Substitutions in a minibinder against TsaE

The target was the tRNA threonylcarbamoyladenosine biosynthesis protein TsaE from a Flavobacteriaceae bacterium.

Target sequence: MKWSFTLAELEQTATLLLTNSPTKVIRIDGDLGAGKTTLIAAAVKLLGVKDAANSPTFSLINTYEGLNGPIYHFDFYRLNHPDEALDIGLEEYLDSSYPCFIEWGERVLPHLPLHYDHFTLTQETSTSRVLEKHTT

Starting binder sequence: EEEEESLEELAKEFLALYRAVEDEDFDPDSDGDEVEPIKEKAEKLRDKIENNGGDYFLLELAIDNLIEYLEERLEERKKQ

Folding the sequences together gives this model.
């Protein structure tokens, strides 16, 4: 499934992301500047978080507090080895019942669960993006 | 028997309710007239999603969060 969108359609696209994510673990791929953090922030806001933070690239993880519990946002851009994610307790977050949004998840493939939702965000034009959900 | 609503239609319905609560004219503390109708619609939407038969964990969480917020606003008015 693919959705083309502009910034004005960000909330609609974030709603479609949430709707098409049957698991609680969401991997979003894309190059720097593709808009991954912006899309995740919109999705986190729809889940009831005010003032969603920017990407946690330097800290690896941000925790947002929702009314129904925490929401976790990971960015593994700076990760040098997948096992460094174990130092922050990645498995505890993934085994929790709370949502996990993952940027640069390819850097932690050995530690991802068997089943998760996988999306790619790509630039289409200077003002539009394409969100694609991958099957299997 | 009615046509089953598509997942995209349910998502649009959620977004409409979410935006109604974020509207600057929305007053959750007024005599309850604004909160209860939106909460009822959200509860009906939650039931529609359960009857749809799929796994909609994050959409359900978003709706449950909206319902919880509205319940909290109703509880705060009882203290007045």
């Amino acid at each position: 499934m693919k959705w083309s969108f502009t910034l004005a359609e960000l909330e609609q696209t974030a709603t479609l992301l949430l709707t098409n994510s049957p698991t609680k673990v969401i991997r979003i791929d894309g190059d720097l500047g593709a808009g991954k953090t912006t899309l995740i922030a919109a999705a986190v806001k729809l889940l009831g978080v005010k003032d969603a933070a920017n990407s946690p690239t330097f800290s690896l993880i941000n925790t947002y507090e929702g009314l129904n519990g925490p929401i976790y946002h990971f960015d593994f851009y700076r990760l040098n080895h997948p096992d460094e994610a174990l130092d922050i307790g990645l498995e505890e977050y993934l085994d929790s019942s709370y949502p996990c949004f993952i940027e640069w998840g390819e850097r932690v493939l050995p530690h991802l669960p068997l089943h998760y939702d996988h999306f790619t965000l790509t630039q289409e034009t200077s003002t539009s993006r394409v969100l694609e959900k991958h099957t299997t | 028997e009615e046509e089953e609503e598509s997942l995209e239609e349910l998502a649009k319905e959620f977004l409409a309710l979410y935006r109604a609560v974020e509207d600057e004219d929305f007053d959750p503390d007024s005599d309850g007239d604004e909160v209860e109708p939106i909460k009822e619609k959200a509860e009906k939407l939650r039931d529609k999603i359960e009857n749809n038969g799929g796994d909609y964990f994050l959409l359900e969480l978003a709706i449950d969060n909206l319902i919880e917020y509205l319940e909290e606003r109703l509880e705060e008015r009882k203290k007045q």

Nothing here was measured: every structure and every effect on binding is a computed prediction.

1. Scoring Glu8Trp with Tyr18Met suggested poorer binding than the starting design, which remained the template, meaning the best design so far and the basis of the next candidate. In the binder's first helix, Trp8 rested on target Leu16, which glutamate had only grazed, and Met18 kept tyrosine's contact with target Leu46. Farther away, binder Asn65 lost its packing against target Leu47 and its hydrogen bond to the backbone of target Leu67. Neither substitution could be blamed alone.

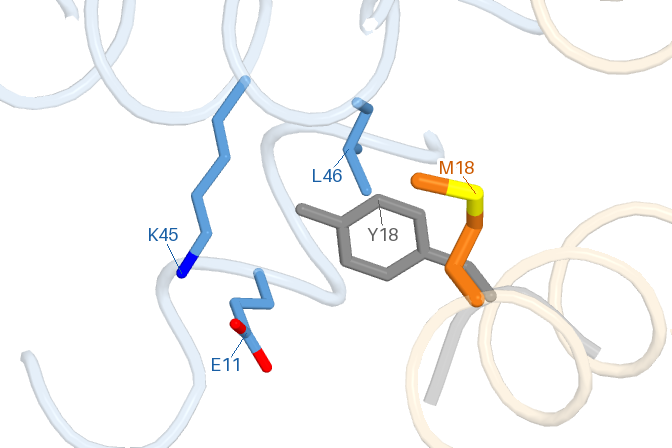
Tyr18Met is shown near target Glu11, Lys45 and Leu46, with the old side chain gray, the new one orange and target residues blue. The close-ups each come from a single predicted structure, whose polar contacts are dashed; the discussion ignores those that don't recur across predictions.

2. The binder with Glu22Leu was expected to bind less avidly than the template. This first-helix glutamate had no lasting target contact, and leucine only brushed target Glu11. Binder Asn65 lost its hydrogen bonds to the target backbone, but the local contacts offered no clear explanation.

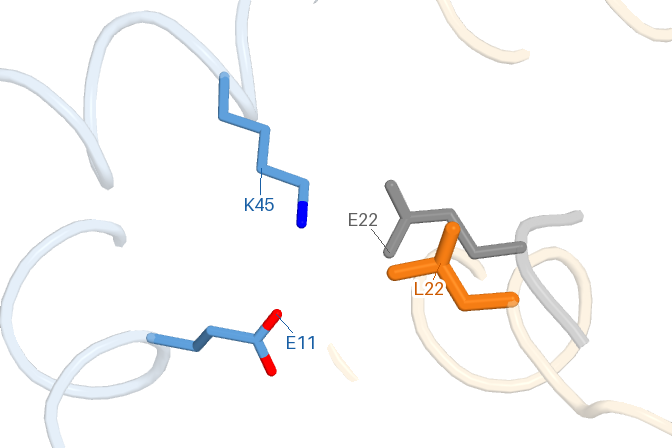
Glu22Leu is shown with target Glu11 and Lys45.

3. Bearing Glu8Tyr and Leu59Ile, the binder had about the same predicted binding strength, so the template stayed. Tyr8 hydrogen-bonded to target Gln12 and lay against target Leu16. In the third helix, Ile59 kept leucine's contact with target Thr19 and added target Leu18. Extra contacts thus did not guarantee an advantage.

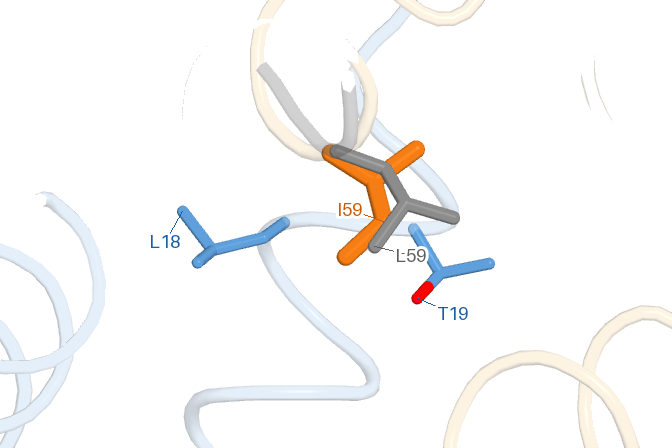
Leu59Ile is shown with target Leu18 and Thr19.

4. Evaluating Tyr18His with Tyr56Leu suggested essentially unchanged binding, and neither was kept. Histidine, another ring, lay against target Leu46 as tyrosine had. In the loop before the third helix, Leu56 turned a glancing contact with target Thr19 into fuller packing, without evident benefit to the pair.

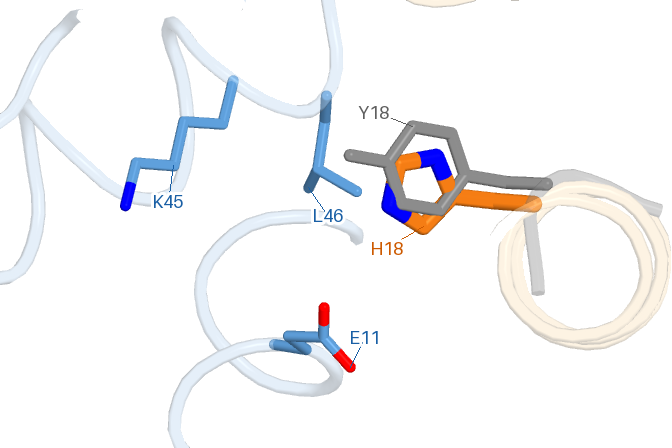
Tyr18His appears beside target Glu11, Lys45 and Leu46.

5. The candidate with Phe57Gln and Leu58Arg was predicted to bind far less avidly than the template. At the start of the third helix, Phe57 had leaned on target Lys24, and Leu58 on target Leu18, Ile26 and Pro99. The altered binder could not be placed reliably on the target. Forcing a charge into that nonpolar patch was a plausible cause, though the loss of the aromatic ring may also have mattered.

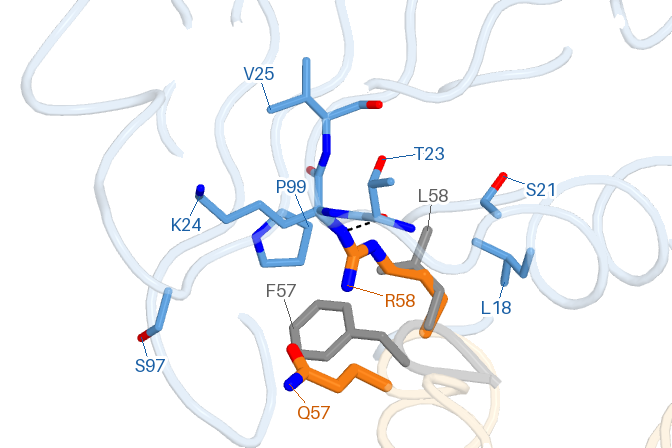
Phe57Gln and Leu58Arg are shown with target residues including Leu18, Lys24 and Pro99.

6. With Arg19Tyr and Asn65His, the binder was computed to bind less strongly. In the first helix, a salt bridge to target Glu11 gave way to simple packing. In the third, His65 touched target Leu47 and Gly48 but lacked asparagine's hydrogen bonds to the backbone of target Leu47 and Leu67. Either polar loss could have contributed.

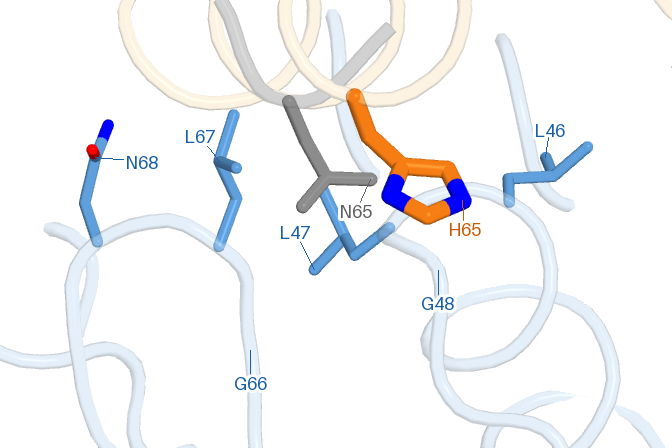
Asn65His is shown among target residues including Leu47, Gly48 and Leu67.

7. Scoring Glu8Leu with Glu22Val pointed to poorer binding. Leu8 only skimmed target Leu16, and Val22, like the glutamate before it, found no stable partner. Both substitutions replaced first-helix charges with nonpolar groups that gained little burial, and valine generally suits helices poorly, but the contacts did not establish a cause.

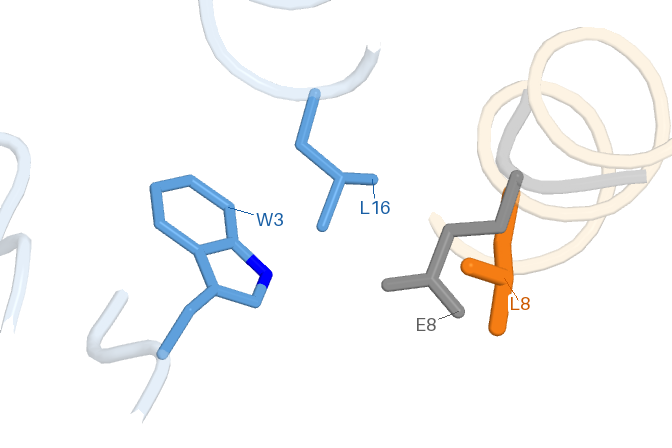
Glu8Leu appears with target Trp3 and Leu16.

8. The binder with Arg19Gln was expected to bind about as avidly as the template, which was retained. Glutamine replaced the salt bridge to target Glu11 with a hydrogen bond. A neutral polar partner therefore seemed sufficient for this carboxylate.

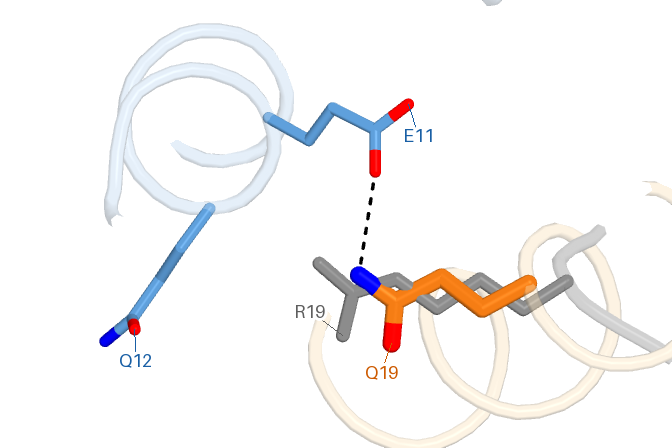
Arg19Gln is shown with target Glu11 and Gln12.

9. Bearing Leu58Phe and Leu59Pro, the binder was predicted to bind much less strongly. The leucines had covered the target's Leu18, Ile26 and Pro99 patch and its Thr19, respectively, and no trustworthy arrangement of the complex emerged without them. A rigid ring may have crowded the patch, or proline, which has no backbone amide hydrogen, may have distorted the third helix.

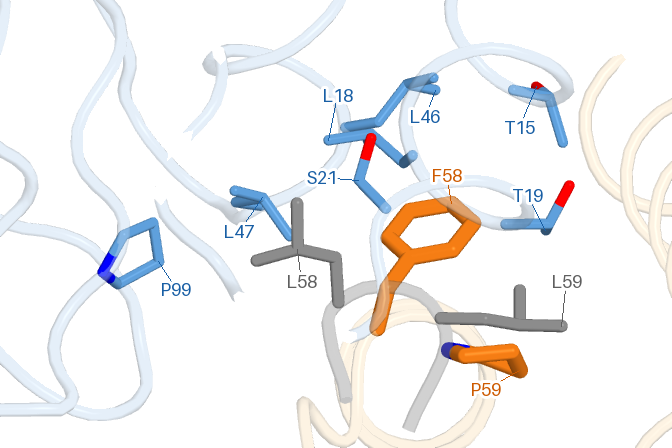
Leu58Phe and Leu59Pro are shown with target residues including Leu18, Thr19 and Pro99.

10. Assessing Phe57Trp with Leu59Tyr suggested far poorer binding. Trp57 added target Pro22 to the existing contact with target Lys24, and Tyr59 reached target Thr15 as well as Thr19. However, binder Leu7 and Ala11 came away from target Thr19, and binder Leu61 from target Leu47. The larger rings may have propped the helices off the surface.

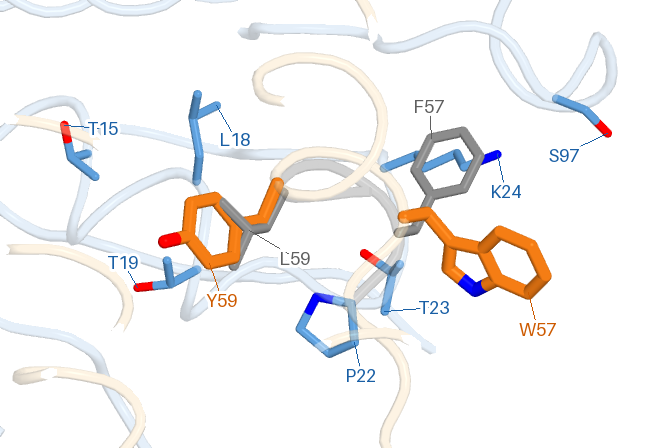
Phe57Trp and Leu59Tyr appear with target residues including Thr15, Thr19, Pro22 and Lys24.

11. The candidate with Phe14Met was expected to bind far less avidly than the template. Phenylalanine had pressed against target Leu46 from the first helix, whereas methionine met target Thr15 instead. Binder Asn65 also shifted its hydrogen bonding from the backbone of target Leu47 and Leu67 to that of Leu46. Since this substitution came alone, the ring appeared important for seating the binder.

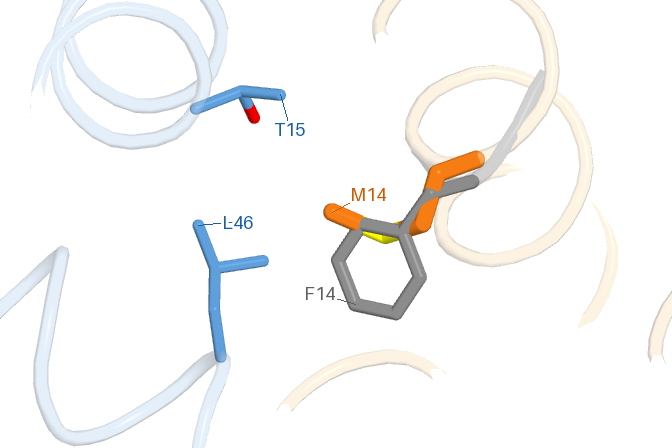
Phe14Met is shown with target Thr15 and Leu46.

12. With Leu61Asn, the binder's modelled binding strength hardly changed, and the template stood. This third-helix position gave up target Leu47 and Pro99 while still touching target Asn68, and binder Asn65 lost its hydrogen bonds to the target backbone. A new hydrogen bond from binder Glu8 to target Trp3 and a salt bridge from binder Glu22 to target Lys45 may have compensated.

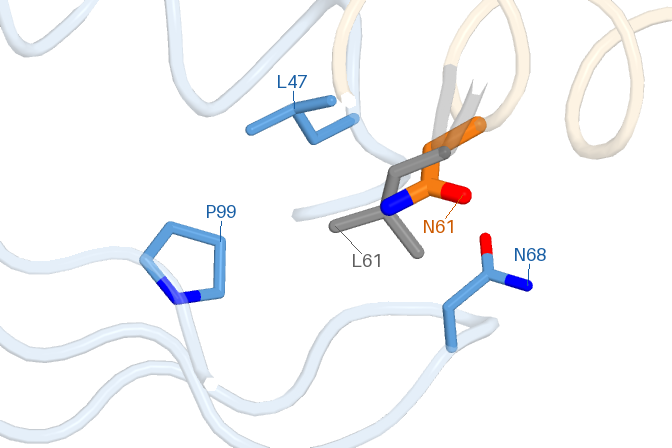
Leu61Asn appears with target Leu47, Asn68 and Pro99.

13. Scoring Asn65Leu suggested poorer binding. Leucine lay against target Leu47 and Leu67, but its side chain could not hydrogen-bond to their backbone, and binder Glu68 lost contact with target Leu67. An amide seemed better suited to these polar backbone groups, although candidate 12 had shown that the bonds themselves could be lost without a net penalty.

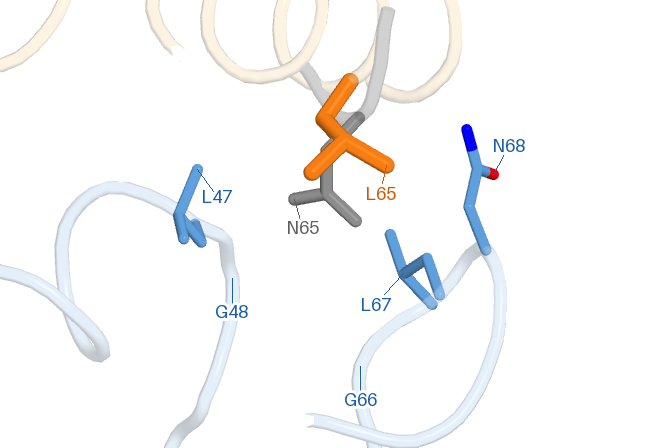
Asn65Leu is shown with target residues including Leu47, Leu67 and Asn68.

14. The binder with Ala11Ser and Glu22Ala was predicted to bind roughly as avidly as the template and did not replace it. Serine, nearly as small as alanine, preserved the first-helix contact with target Thr19. Position 22 still had no regular partner on the target.

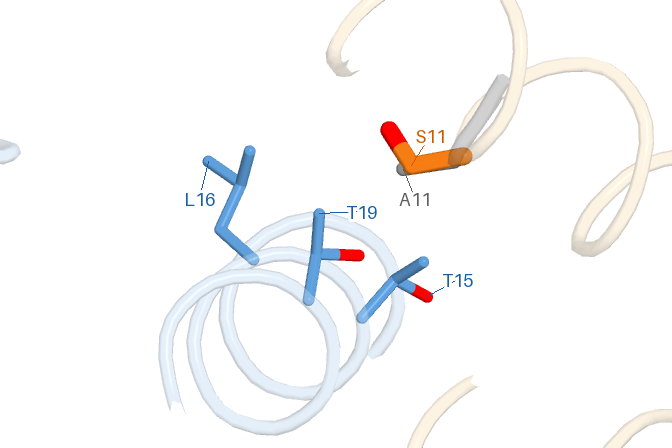
Ala11Ser appears beside target Thr15, Leu16 and Thr19.

15. Bearing Glu22Tyr, the binder had much the same computed affinity, and glutamate was retained. Tyrosine likewise formed no persistent target contact, and some losses at binder Leu61 and Asn65 carried no evident cost. The contacts did not explain why this position tolerated tyrosine but not leucine.

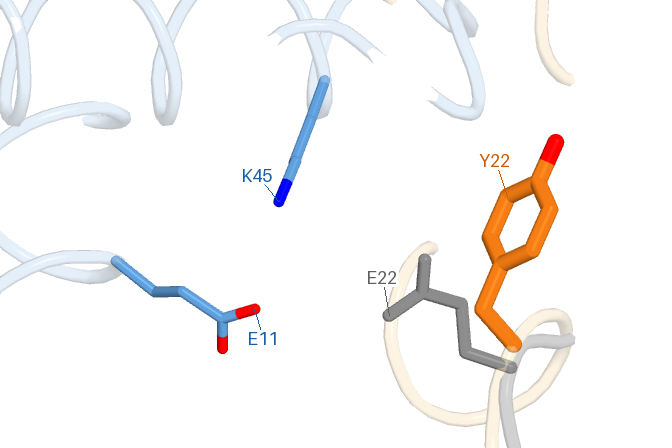
Glu22Tyr is shown with target Glu11 and Lys45.

16. Evaluating Asp55Tyr suggested little change in binding, leaving the template in place. Aspartate in this binder loop had rested on target Pro22, which tyrosine only grazed. Aromatic rings often stack on proline, but this one made no such close contact.

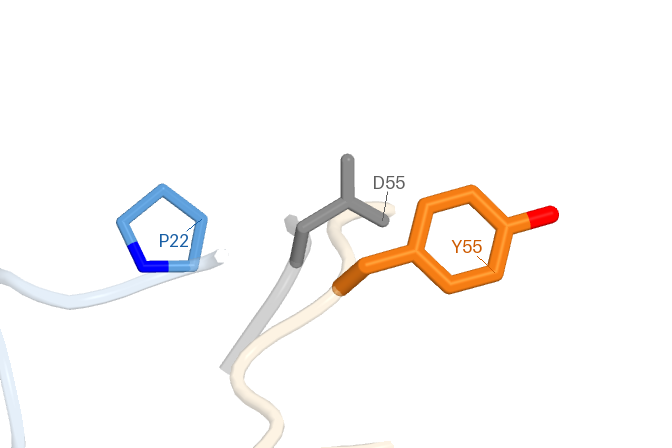
Asp55Tyr is shown with target Pro22.

17. The candidate with Asp55Phe was expected to bind about as avidly as the template and was set aside. Phenylalanine also loosened the contact with target Pro22, while binder Asn65 gained packing against target Asn68. Taken with the tyrosine result, this implied that the charge at position 55 was dispensable and a ring added little.

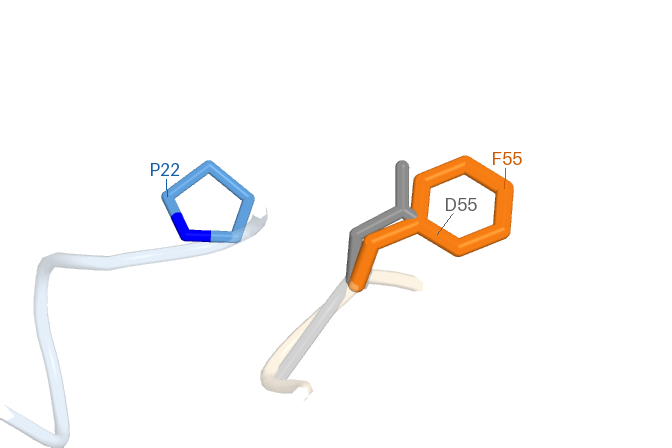
Asp55Phe appears beside target Pro22.

18. With Glu40Asp and Leu58Met, the binder was predicted to bind more strongly, and it became the new template. Position 40, in the second helix, made no sustained target contact before or after. Met58 kept leucine's contacts with target Leu18, Ile26 and Pro99, added target Ser21 and Lys24, and formed a main-chain hydrogen bond with that serine. Binder Phe57 gained a similar bond to target Pro22 and packing against target Thr23. Flexible, unbranched methionine plausibly let the two backbones settle closer, although its effect was not isolated from that of Glu40Asp.

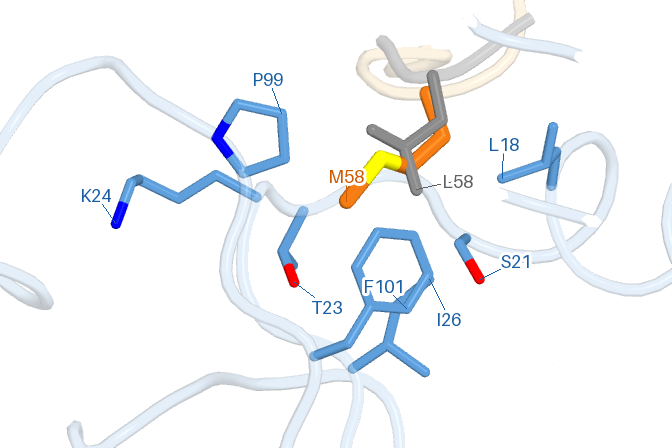
Leu58Met is shown among target residues including Leu18, Ser21, Lys24, Ile26 and Pro99.

19. Scoring Leu7Ile on the new template suggested better binding, and the substitution was kept. In the first helix, isoleucine only brushed target Thr19, where leucine had made fuller contact. Binder Phe57 traded its main-chain bond with target Pro22 for packing, binder Met58 gained target Leu47 and lost target Lys24, and binder Asn65 lost its bond to target Leu67. The binder may have settled differently, but these mixed changes did not clearly explain the gain.

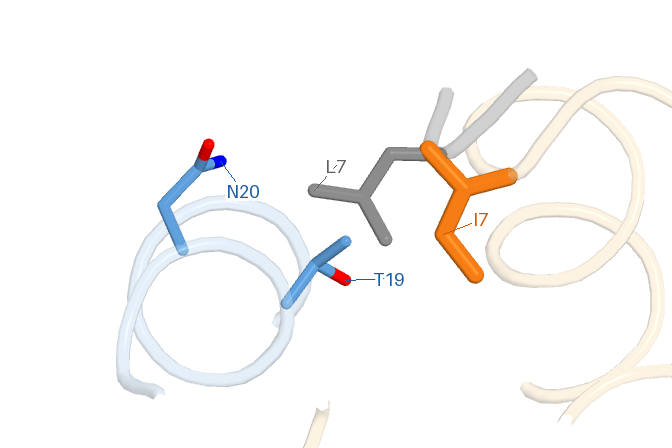
Leu7Ile is shown with target Thr19 and Asn20.

The best design overall was candidate 19, which carried Leu7Ile, Glu40Asp and Leu58Met. It was predicted to be far better than the starting design, and its interface was modelled with confidence.

Final binder sequence: EEEEESIEELAKEFLALYRAVEDEDFDPDSDGDEVEPIKDKAEKLRDKIENNGGDYFMLELAIDNLIEYLEERLEERKKQ

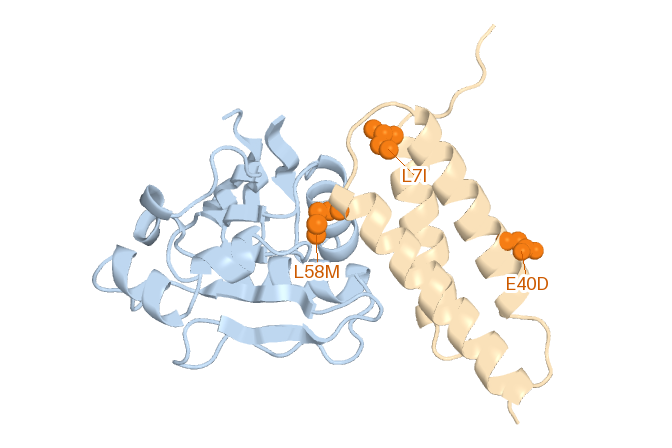
The whole final complex is shown with the target pale blue, the binder pale orange and the side chains that differ from the start as orange spheres.

Against this target, the predictions favored a largely nonpolar interface carried by the binder's first and third helices. They preferred a flexible hydrophobic residue, methionine, at binder position 58, which in the final model lay against target Leu18, Ile26, Leu47, Pro99 and Phe101 and bonded through its backbone to target Ser21. Beside it, binder Phe57 covered the target loop from Pro22 to Lys24, and an aliphatic residue at 59 met target Thr19. They also favored the ring of binder Phe14 against target Leu46, the amide of binder Asn65 beside the backbone of target Leu47, and isoleucine at binder position 7. A small residue at binder position 11 and a hydrogen-bond donor at 19, facing target Glu11, were compatible with this arrangement.

The changes most disfavored were replacing Phe14 with methionine and making paired substitutions that brought charge, larger rings or proline into binder positions 57 to 59. Adding hydrophobic bulk at the peripheral binder positions 8, 22 and 55 brought no predicted gain.